Researcher: The target is a DUF3455 domain-containing protein from Pseudomonadota: MAMETVGIGQITYECRAKKDMAAEHEWVFVGPDAKLQTRSGTVIGKYWGPPATWENNDGSKITATQLAVAPAGAGNIPLQLVKANPATGMGAMQGVTFIQRVSTKGGVAPSMACGAANLGSKQIVQYQADYIFWKAA

The starting antibody Fv, numbered sequentially along each chain, is: VH: EVQLVESGGGLVQPGGSLRLSCAASGFTLRRSFNTWVRQAPGKGLEWVSYISPKDVFIYYADSVKGRFTISRDNSKNTLYLQMNSLRAEDTAVYYCARLILLLFPDDEDVWGQGTLVTVSS VL: DIQMTQSPSSLSASVGDRVTITCQASQDIKDLLNWYQQKPGKAPKLLIYDATNLATGVPSRFSGSGSGTDFTFTISSLQPEDIATYYCQQFKNNTMTFGQGTKVEIK

This is the structural model for those sequences.
Amino acid sequence: MAMETVGIGQITYECRAKKDMAAEHEWVFVGPDAKLQTRSGTVIGKYWGPPATWENNDGSKITATQLAVAPAGAGNIPLQLVKANPATGMGAMQGVTFIQRVSTKGGVAPSMACGAANLGSKQIVQYQADYIFWKAA
Amino acid sequence: EVQLVESGGGLVQPGGSLRLSCAASGFTLRRSFNTWVRQAPGKGLEWVSYISPKDVFIYYADSVKGRFTISRDNSKNTLYLQMNSLRAEDTAVYYCARLILLLFPDDEDVWGQGTLVTVSS
Amino acid sequence: DIQMTQSPSSLSASVGDRVTITCQASQDIKDLLNWYQQKPGKAPKLLIYDATNLATGVPSRFSGSGSGTDFTFTISSLQPEDIATYYCQQFKNNTMTFGQGTKVEIK
Repeated sequence: MAMETVGIGQITYECRAKKDMAAEHEWVFVGPDAKLQTRSGTVIGKYWGPPATWENNDGSKITATQLAVAPAGAGNIPLQLVKANPATGMGAMQGVTFIQRVSTKGGVAPSMACGAANLGSKQIVQYQADYIFWKAA
Repeated sequence: EVQLVESGGGLVQPGGSLRLSCAASGFTLRRSFNTWVRQAPGKGLEWVSYISPKDVFIYYADSVKGRFTISRDNSKNTLYLQMNSLRAEDTAVYYCARLILLLFPDDEDVWGQGTLVTVSS
Repeated sequence: DIQMTQSPSSLSASVGDRVTITCQASQDIKDLLNWYQQKPGKAPKLLIYDATNLATGVPSRFSGSGSGTDFTFTISSLQPEDIATYYCQQFKNNTMTFGQGTKVEIK
């Protein structure tokens, strides 16, 4: 059984010095903030973090561990396969065993430079993805 | 009952090609996490490839990448492994398997009996 | 690919002995490690999933422990039917990897 949703929202990045290479800097993923909706546009939950959390409007929620990623073309965050941890709360997220993130659009780190001049600054980028939640039959 | 049956193994020359089939019964492959695993004579298990539900995630071991292609025909409920540019080190028994337990911990893994591929002049 | 180093490569023990097999991952795989049993001439069988969970129908003398990079598989009291080769297997970072196997024999 699969539940298909569309995640629409944003990802926060922060400019940080690279570990062990303080003269070098990078945009670091902080977390998502997205609505989860049906294909017809009805909001049924949210995807937020850290840690990355899929939450249904009924209060049930899951976190997950990444198993695989795949490229999705320039400008788009990768496709992602995650193994769901056991849900908390009673509801629609109970029994979800894995999630596929597919059809990703946007969400990559900002194109502007990250360096000493903007260390610690945060940037928010827009993204969309499909999230397919899989349960035991 | 749930079953996987491999076929298509045989003797092939180096540089040749072979397509393995794995017919599933008692369950639907499209909803499954399906793999190929091989075992050279007298050696251990080596993962070859997997294909996720809906064919979204497809990965290969480095040893076969670029030469082997996993695919699934959902209308025939059959998993395939297309093997090109075969080498002597590809000689093995090839198992197909449903690794359902990673995704559905109350179910059992299903493994075929294997089909032998021999790559030799 | 994540490398899995399994020890020992073989062992011989008496019925009733405690048997311990270890597996080390080349990087952190959390609890994403499975243990398989393969008897001669047969396909592998899953015994332990996610490092510690006993698969359905598997006798309680089998157990697993560990997380991160270091994992242990134990047979608390070896039985004659436990003659087999045992493999650890990981699935993290796109690909799967088996350990090289441990052959267990009864002396």

Modeller: All structures and binding effects described here are computer predictions, not laboratory measurements.

Researcher: What happens with heavy-chain Arg31 to Asp, Leu103 to Asn and Phe104 to Tyr?

Modeller: This variant is predicted to be helpful and becomes the baseline. Arg31, in CDR-H1, only grazes target Met1 and Lys135, whereas Asp rests against Trp134. In CDR-H3, Asn103 loses leucine's backbone hydrogen bond to target Thr97 and its contact with Phe98, while Tyr104 shifts from Lys135 and Ala136 to Thr97. No single replacement can take the credit.

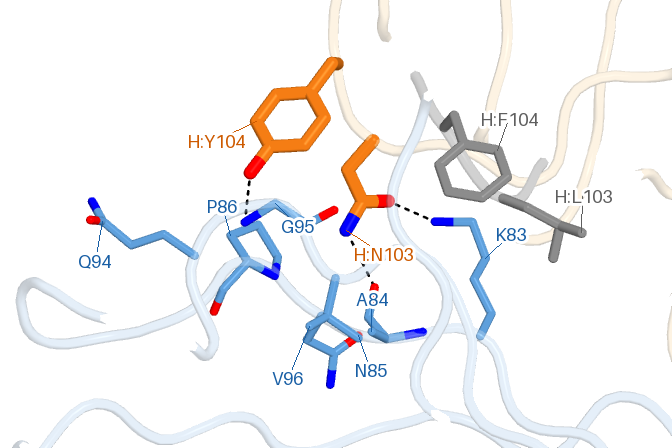
Heavy-chain Phe104 to Tyr and Leu103 to Asn near target Lys83, Pro86 and Val96, with old side chains gray, new ones orange and the target blue. Each close-up shows one of several predicted models, with close polar atoms joined by dashes; only those that persist from model to model count as bonds in the text.

Researcher: And heavy-chain Tyr50 to Arg, Asn103 to Ser and Tyr104 to Asn?

Modeller: They are predicted to be very harmful, leaving no reliable placement on the target. In the baseline, Tyr50 brushes target Ala68, and the other two meet Thr97. Losing both aromatic rings may matter.

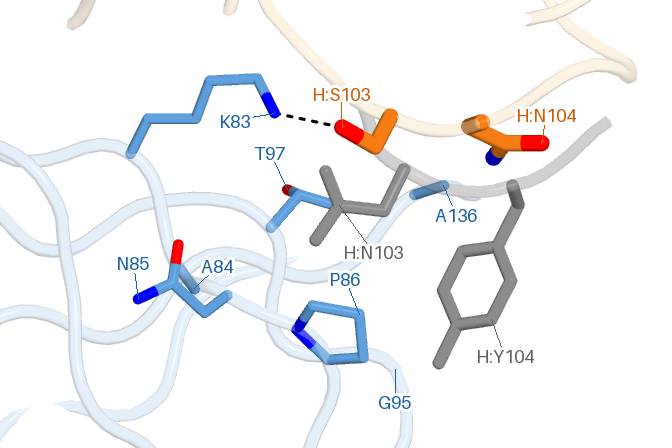
Heavy-chain Tyr104 to Asn and Asn103 to Ser, with target Lys83, Thr97 and Ala136.

Researcher: What about heavy-chain Pro53 to Thr, Lys54 to Ala and Asp107 to Leu?

Modeller: That set is predicted to be strongly harmful. In CDR-H2, Thr53 keeps proline's backbone hydrogen bond to target Gln100 and even adds contacts, but Ala54 loses lysine's salt bridge with Glu4 and its contact with Ile132. Position 107 makes no lasting contact either way. The lost charge pair or proline's lost rigidity could be responsible.

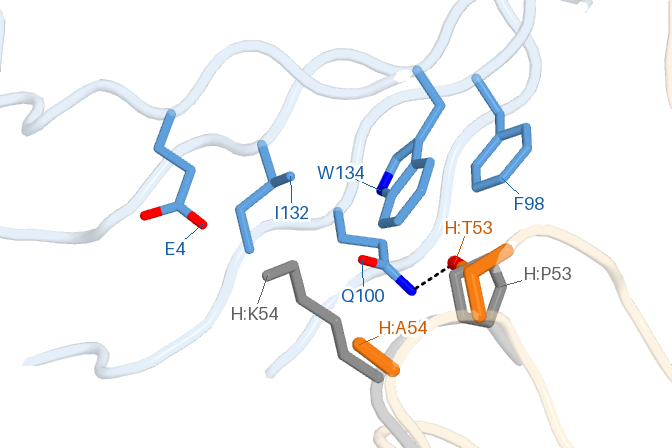
Heavy-chain Pro53 to Thr and Lys54 to Ala beside target Glu4, Gln100 and Trp134.

Researcher: How do heavy-chain Tyr59 to Leu, Tyr104 to Trp and Asp107 to Glu fare?

Modeller: Together they are predicted to be harmful. Tyr59 hydrogen-bonds to the backbone of target Val69, which leucine's side chain cannot do. Trp104 lies against target Ala136 instead of Thr97, and Glu107 stays out of contact. Light-chain Phe91 gains contact with target Lys83, apparently without compensating.

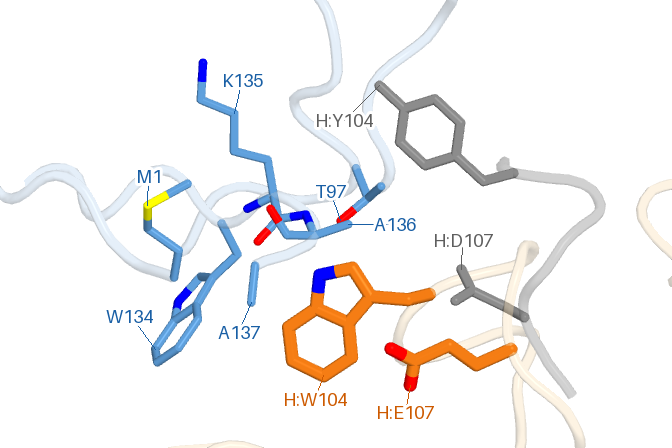
Heavy-chain Tyr104 to Trp and Asp107 to Glu, with target Thr97, Trp134 and Ala136.

Researcher: Suppose we take heavy-chain Tyr59 to His and Leu102 to Val?

Modeller: The pair is predicted to be harmful. Leu102 scarcely reaches target Thr97, while valine nestles against Lys83, Thr97 and Phe98. However, the shorter His59 loses the bond to target Val69. Both variants replacing Tyr59 suffer, suggesting that its hydroxyl and reach matter.

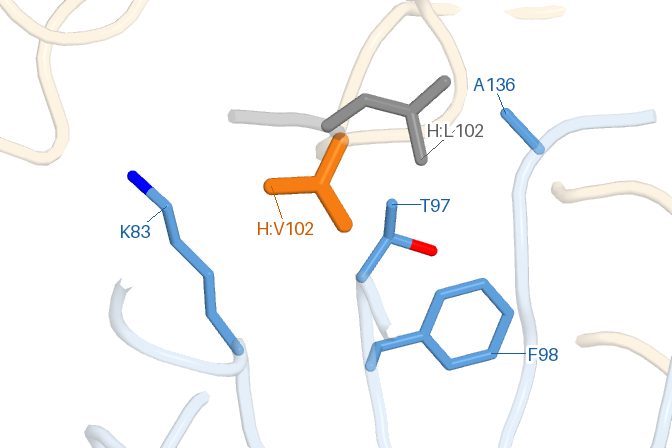
Heavy-chain Leu102 to Val next to target Lys83, Thr97 and Phe98.

Researcher: What of heavy-chain Pro53 to Ile, Lys54 to Met and Asn103 to Tyr, with light-chain Leu32 to Gln?

Modeller: This is predicted to be severely harmful, with no dependable binding arrangement. It alters the heavy-chain residues meeting target Gln100, Glu4 and Thr97, and puts a polar amide where light-chain Leu32 lies against target Leu67 and Lys83. The causes cannot be separated.

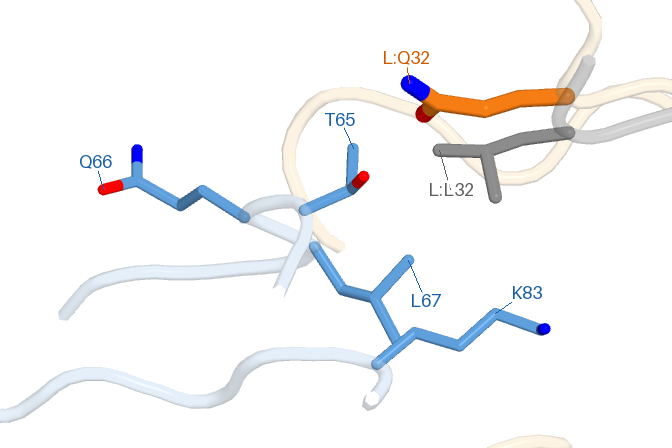
Light-chain Leu32 to Gln, overlaid on the baseline's pose near target Thr65, Leu67 and Lys83.

Researcher: And heavy-chain Leu101 to Tyr with Asn103 to Ser?

Modeller: These are predicted to be harmless but no improvement, so the baseline stays. Leu101 skims target Lys83 and Phe98, and tyrosine skims only Lys83. Ser103 turns a faint contact with target Thr97 into a backbone hydrogen bond. Since serine is tolerated here, the earlier failure containing it more likely involves heavy-chain Arg50 or Asn104.

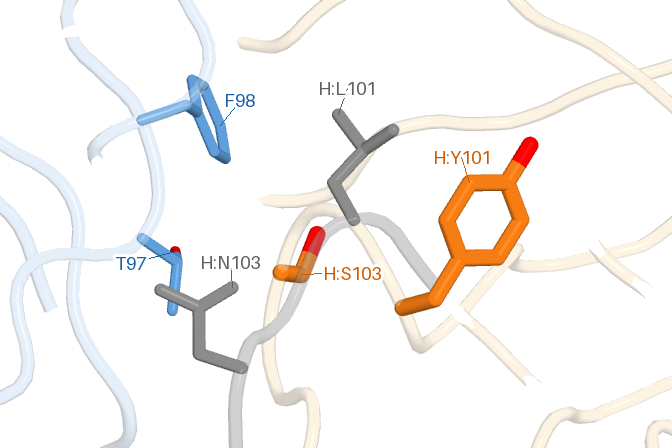
Heavy-chain Asn103 to Ser and Leu101 to Tyr by target Thr97 and Phe98.

Researcher: What follows from heavy-chain Ser52 to Ile, Phe57 to Leu, Asn103 to Asp and Tyr104 to Lys?

Modeller: The combination is predicted to be very harmful. Phe57 spreads across target Ala68, Val69, Ala70, Leu79, Gln80, Leu81 and Gln100, and leucine covers only part of this largely hydrophobic patch. Ile52 touches target Leu81 and Gln100 but loses serine's hydrogen bond to the latter. Asp103 and Lys104 make only glancing contacts.

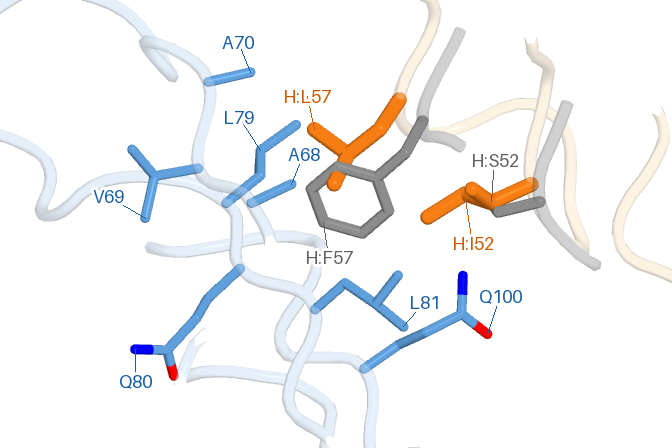
Heavy-chain Phe57 to Leu and Ser52 to Ile against target Ala68, Leu79, Leu81 and Gln100.

Researcher: How about heavy-chain Asn34 to Met and Leu102 to Pro?

Modeller: This pair is predicted to be helpful, and both are carried forward. Pro102 gains a backbone hydrogen bond to target Lys83, and heavy-chain Asn103 now bonds to the backbone of target Val96. Proline may steady CDR-H3. Position 34 has no persistent target contact before or after, though methionine could contribute indirectly.

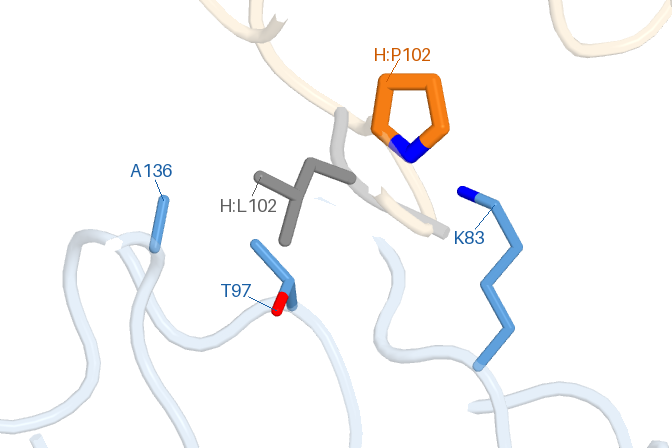
Heavy-chain Leu102 to Pro near target Lys83, Thr97 and Ala136.

Researcher: What about heavy-chain Ser52 to Thr and Pro53 to Arg, plus light-chain Phe91 to Ser and Asn93 to Lys?

Modeller: They are predicted to be highly harmful, and the complex becomes uncertain. In the baseline, the heavy-chain pair hydrogen-bonds to target Gln100, while light-chain Phe91 covers target Leu67 and Asn93 pairs with its backbone. Disturbing both anchors may be too much.

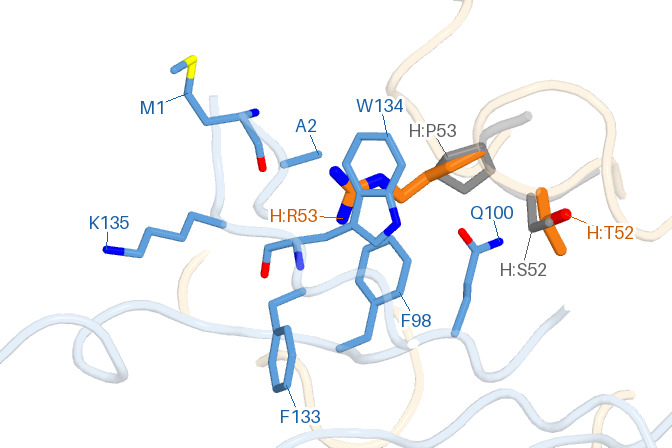
Heavy-chain Pro53 to Arg and Ser52 to Thr, overlaid on the baseline's pose near target Phe98, Gln100 and Trp134.

Researcher: And heavy-chain Asp31 to Ser, Phe57 to Pro, Asn103 to Leu and Tyr104 to Asp?

Modeller: This variant is predicted to be very harmful. Ser31 still meets target Trp134, but Pro57 hardly reaches the patch phenylalanine covers. Leu103 loses the hydrogen bonds to target Ala84 and Val96, and Asp104 trades a bond to Gly95 for contact with Ala136. The bonds from heavy-chain Ser52 and Pro102 also disappear, suggesting wider disruption.

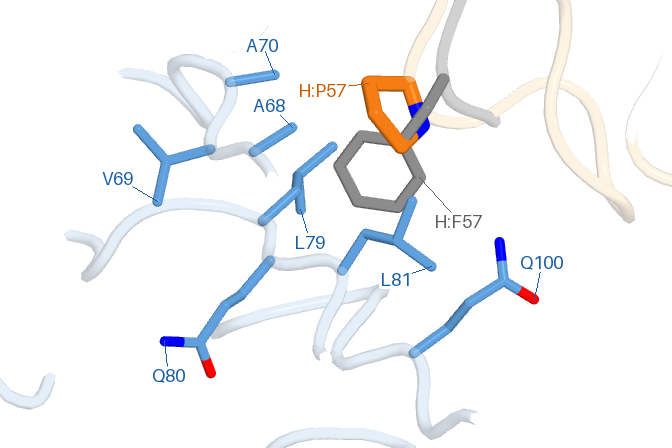
Heavy-chain Phe57 to Pro facing target Ala68, Ala70, Leu79 and Leu81.

Researcher: What happens with heavy-chain Arg30 to Trp, Lys54 to Gly and Ile100 to Phe, plus light-chain Lys30 to Gly?

Modeller: The set is predicted to be helpful and becomes the baseline. Heavy-chain Trp30 settles against target Trp134, where arginine makes no stable contact. Heavy-chain Asp31 gains hydrogen bonds to the backbone of target Met1 and Ala137, and heavy-chain Phe33 reaches target Phe98. These gains may outweigh losing the bonds from heavy-chain Pro102 and Tyr104. Gly54 gives up the salt bridge to target Glu4, so that pairing appears dispensable here. Heavy-chain Phe100 and light-chain Gly30 make no lasting target contact.

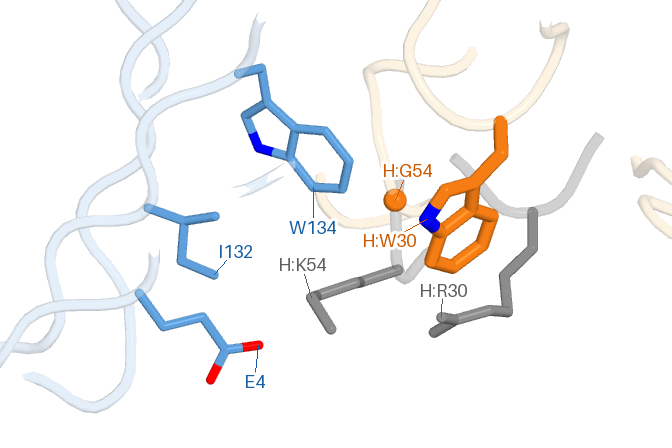
Heavy-chain Lys54 to Gly and Arg30 to Trp around target Glu4, Ile132 and Trp134.

Researcher: What of heavy-chain Asp31 to Ile with light-chain Leu32 to Ile, Phe91 to Ile and Asn94 to Tyr?

Modeller: These are predicted to be severely harmful, with no trustworthy placement. Isoleucine lacks the carboxylate that suits Asp31's hydrogen bonds. All three light-chain residues meet target Leu67 in the baseline, and Asn94 also bonds to the backbone of target Val69, so reshaping them may spoil that fit.

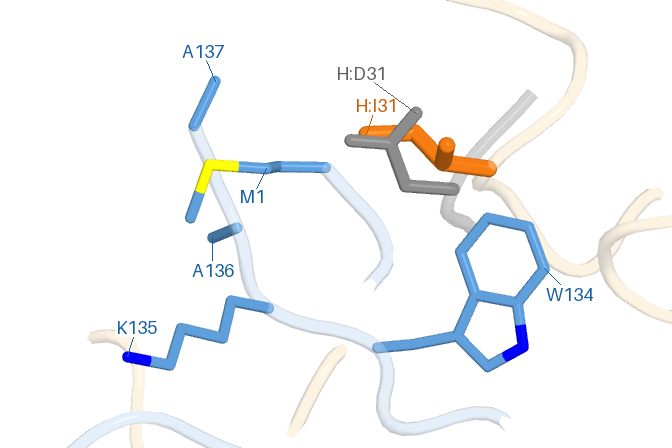
Heavy-chain Asp31 to Ile near target Met1, Trp134 and Ala137.

Researcher: And heavy-chain Pro53 to Arg with Leu99 to Ile?

Modeller: The pair is predicted to be strongly harmful, again without a reliable complex. Both original residues lean on target Phe98, and Pro53 also meets Trp134 and Gln100. Long, charged arginine probably fits poorly there. Every variant replacing Pro53 fares badly, although none replaces it alone.

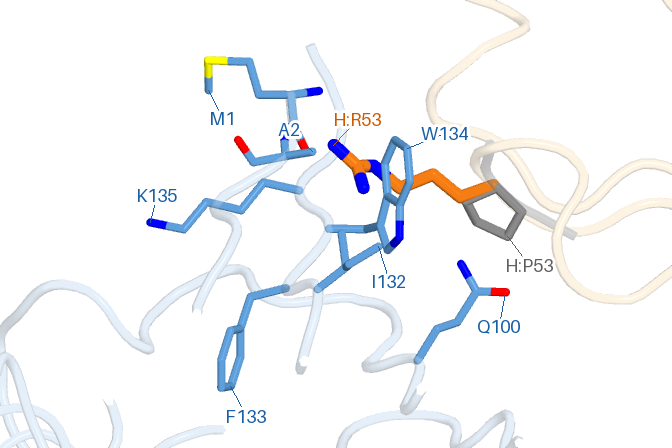
Heavy-chain Pro53 to Arg, overlaid on the baseline's pose near target Gln100, Ile132 and Trp134.

Researcher: Which design comes out best overall?

Modeller: The baseline carrying heavy-chain Trp30, Asp31, Met34, Gly54, Phe100, Pro102, Asn103 and Tyr104, with light-chain Gly30. It is predicted to be far better than the start, with a confidently modelled interface: VH: EVQLVESGGGLVQPGGSLRLSCAASGFTLWDSFMTWVRQAPGKGLEWVSYISPGDVFIYYADSVKGRFTISRDNSKNTLYLQMNSLRAEDTAVYYCARLFLPNYPDDEDVWGQGTLVTVSS VL: DIQMTQSPSSLSASVGDRVTITCQASQDIGDLLNWYQQKPGKAPKLLIYDATNLATGVPSRFSGSGSGTDFTFTISSLQPEDIATYYCQQFKNNTMTFGQGTKVEIK

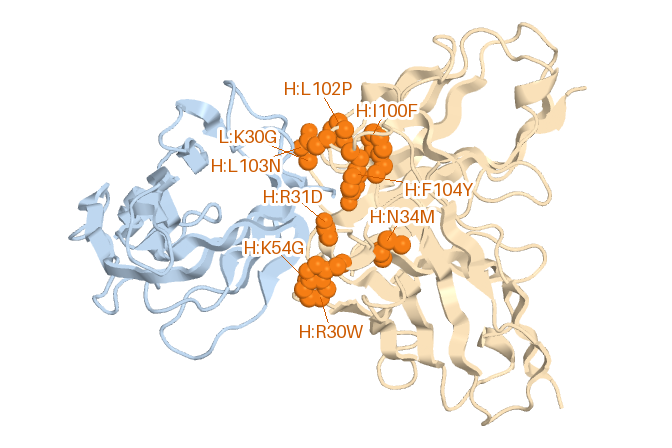
The final complex, with the target pale blue, the binder pale orange and side chains differing from the start as orange spheres.

Researcher: What does this target want from a binder?

Modeller: The predictions favor aromatic cover for its exposed strands: heavy-chain Phe57 over target Ala68 to Ala70 and Leu79 to Leu81, heavy-chain Phe33 on target Leu81 and Phe98, and heavy-chain Trp30 on target Trp134. They favor small Ser52 and rigid Pro53 at target Gln100, and hydrogen-bonding side chains at heavy-chain 31, 59 and 103 that reach the target's backbone.

In the light chain, they favor hydrophobic Leu32 and Phe91 around target Leu67, backbone pairing through Asn93 and Asn94, and acidic Asp50 opposite target Lys83.

Although the evidence comes from grouped replacements, the predictions argue against shrinking heavy-chain Phe57, replacing Pro53, removing Tyr59's hydroxyl or reshaping the light-chain cluster at target Leu67.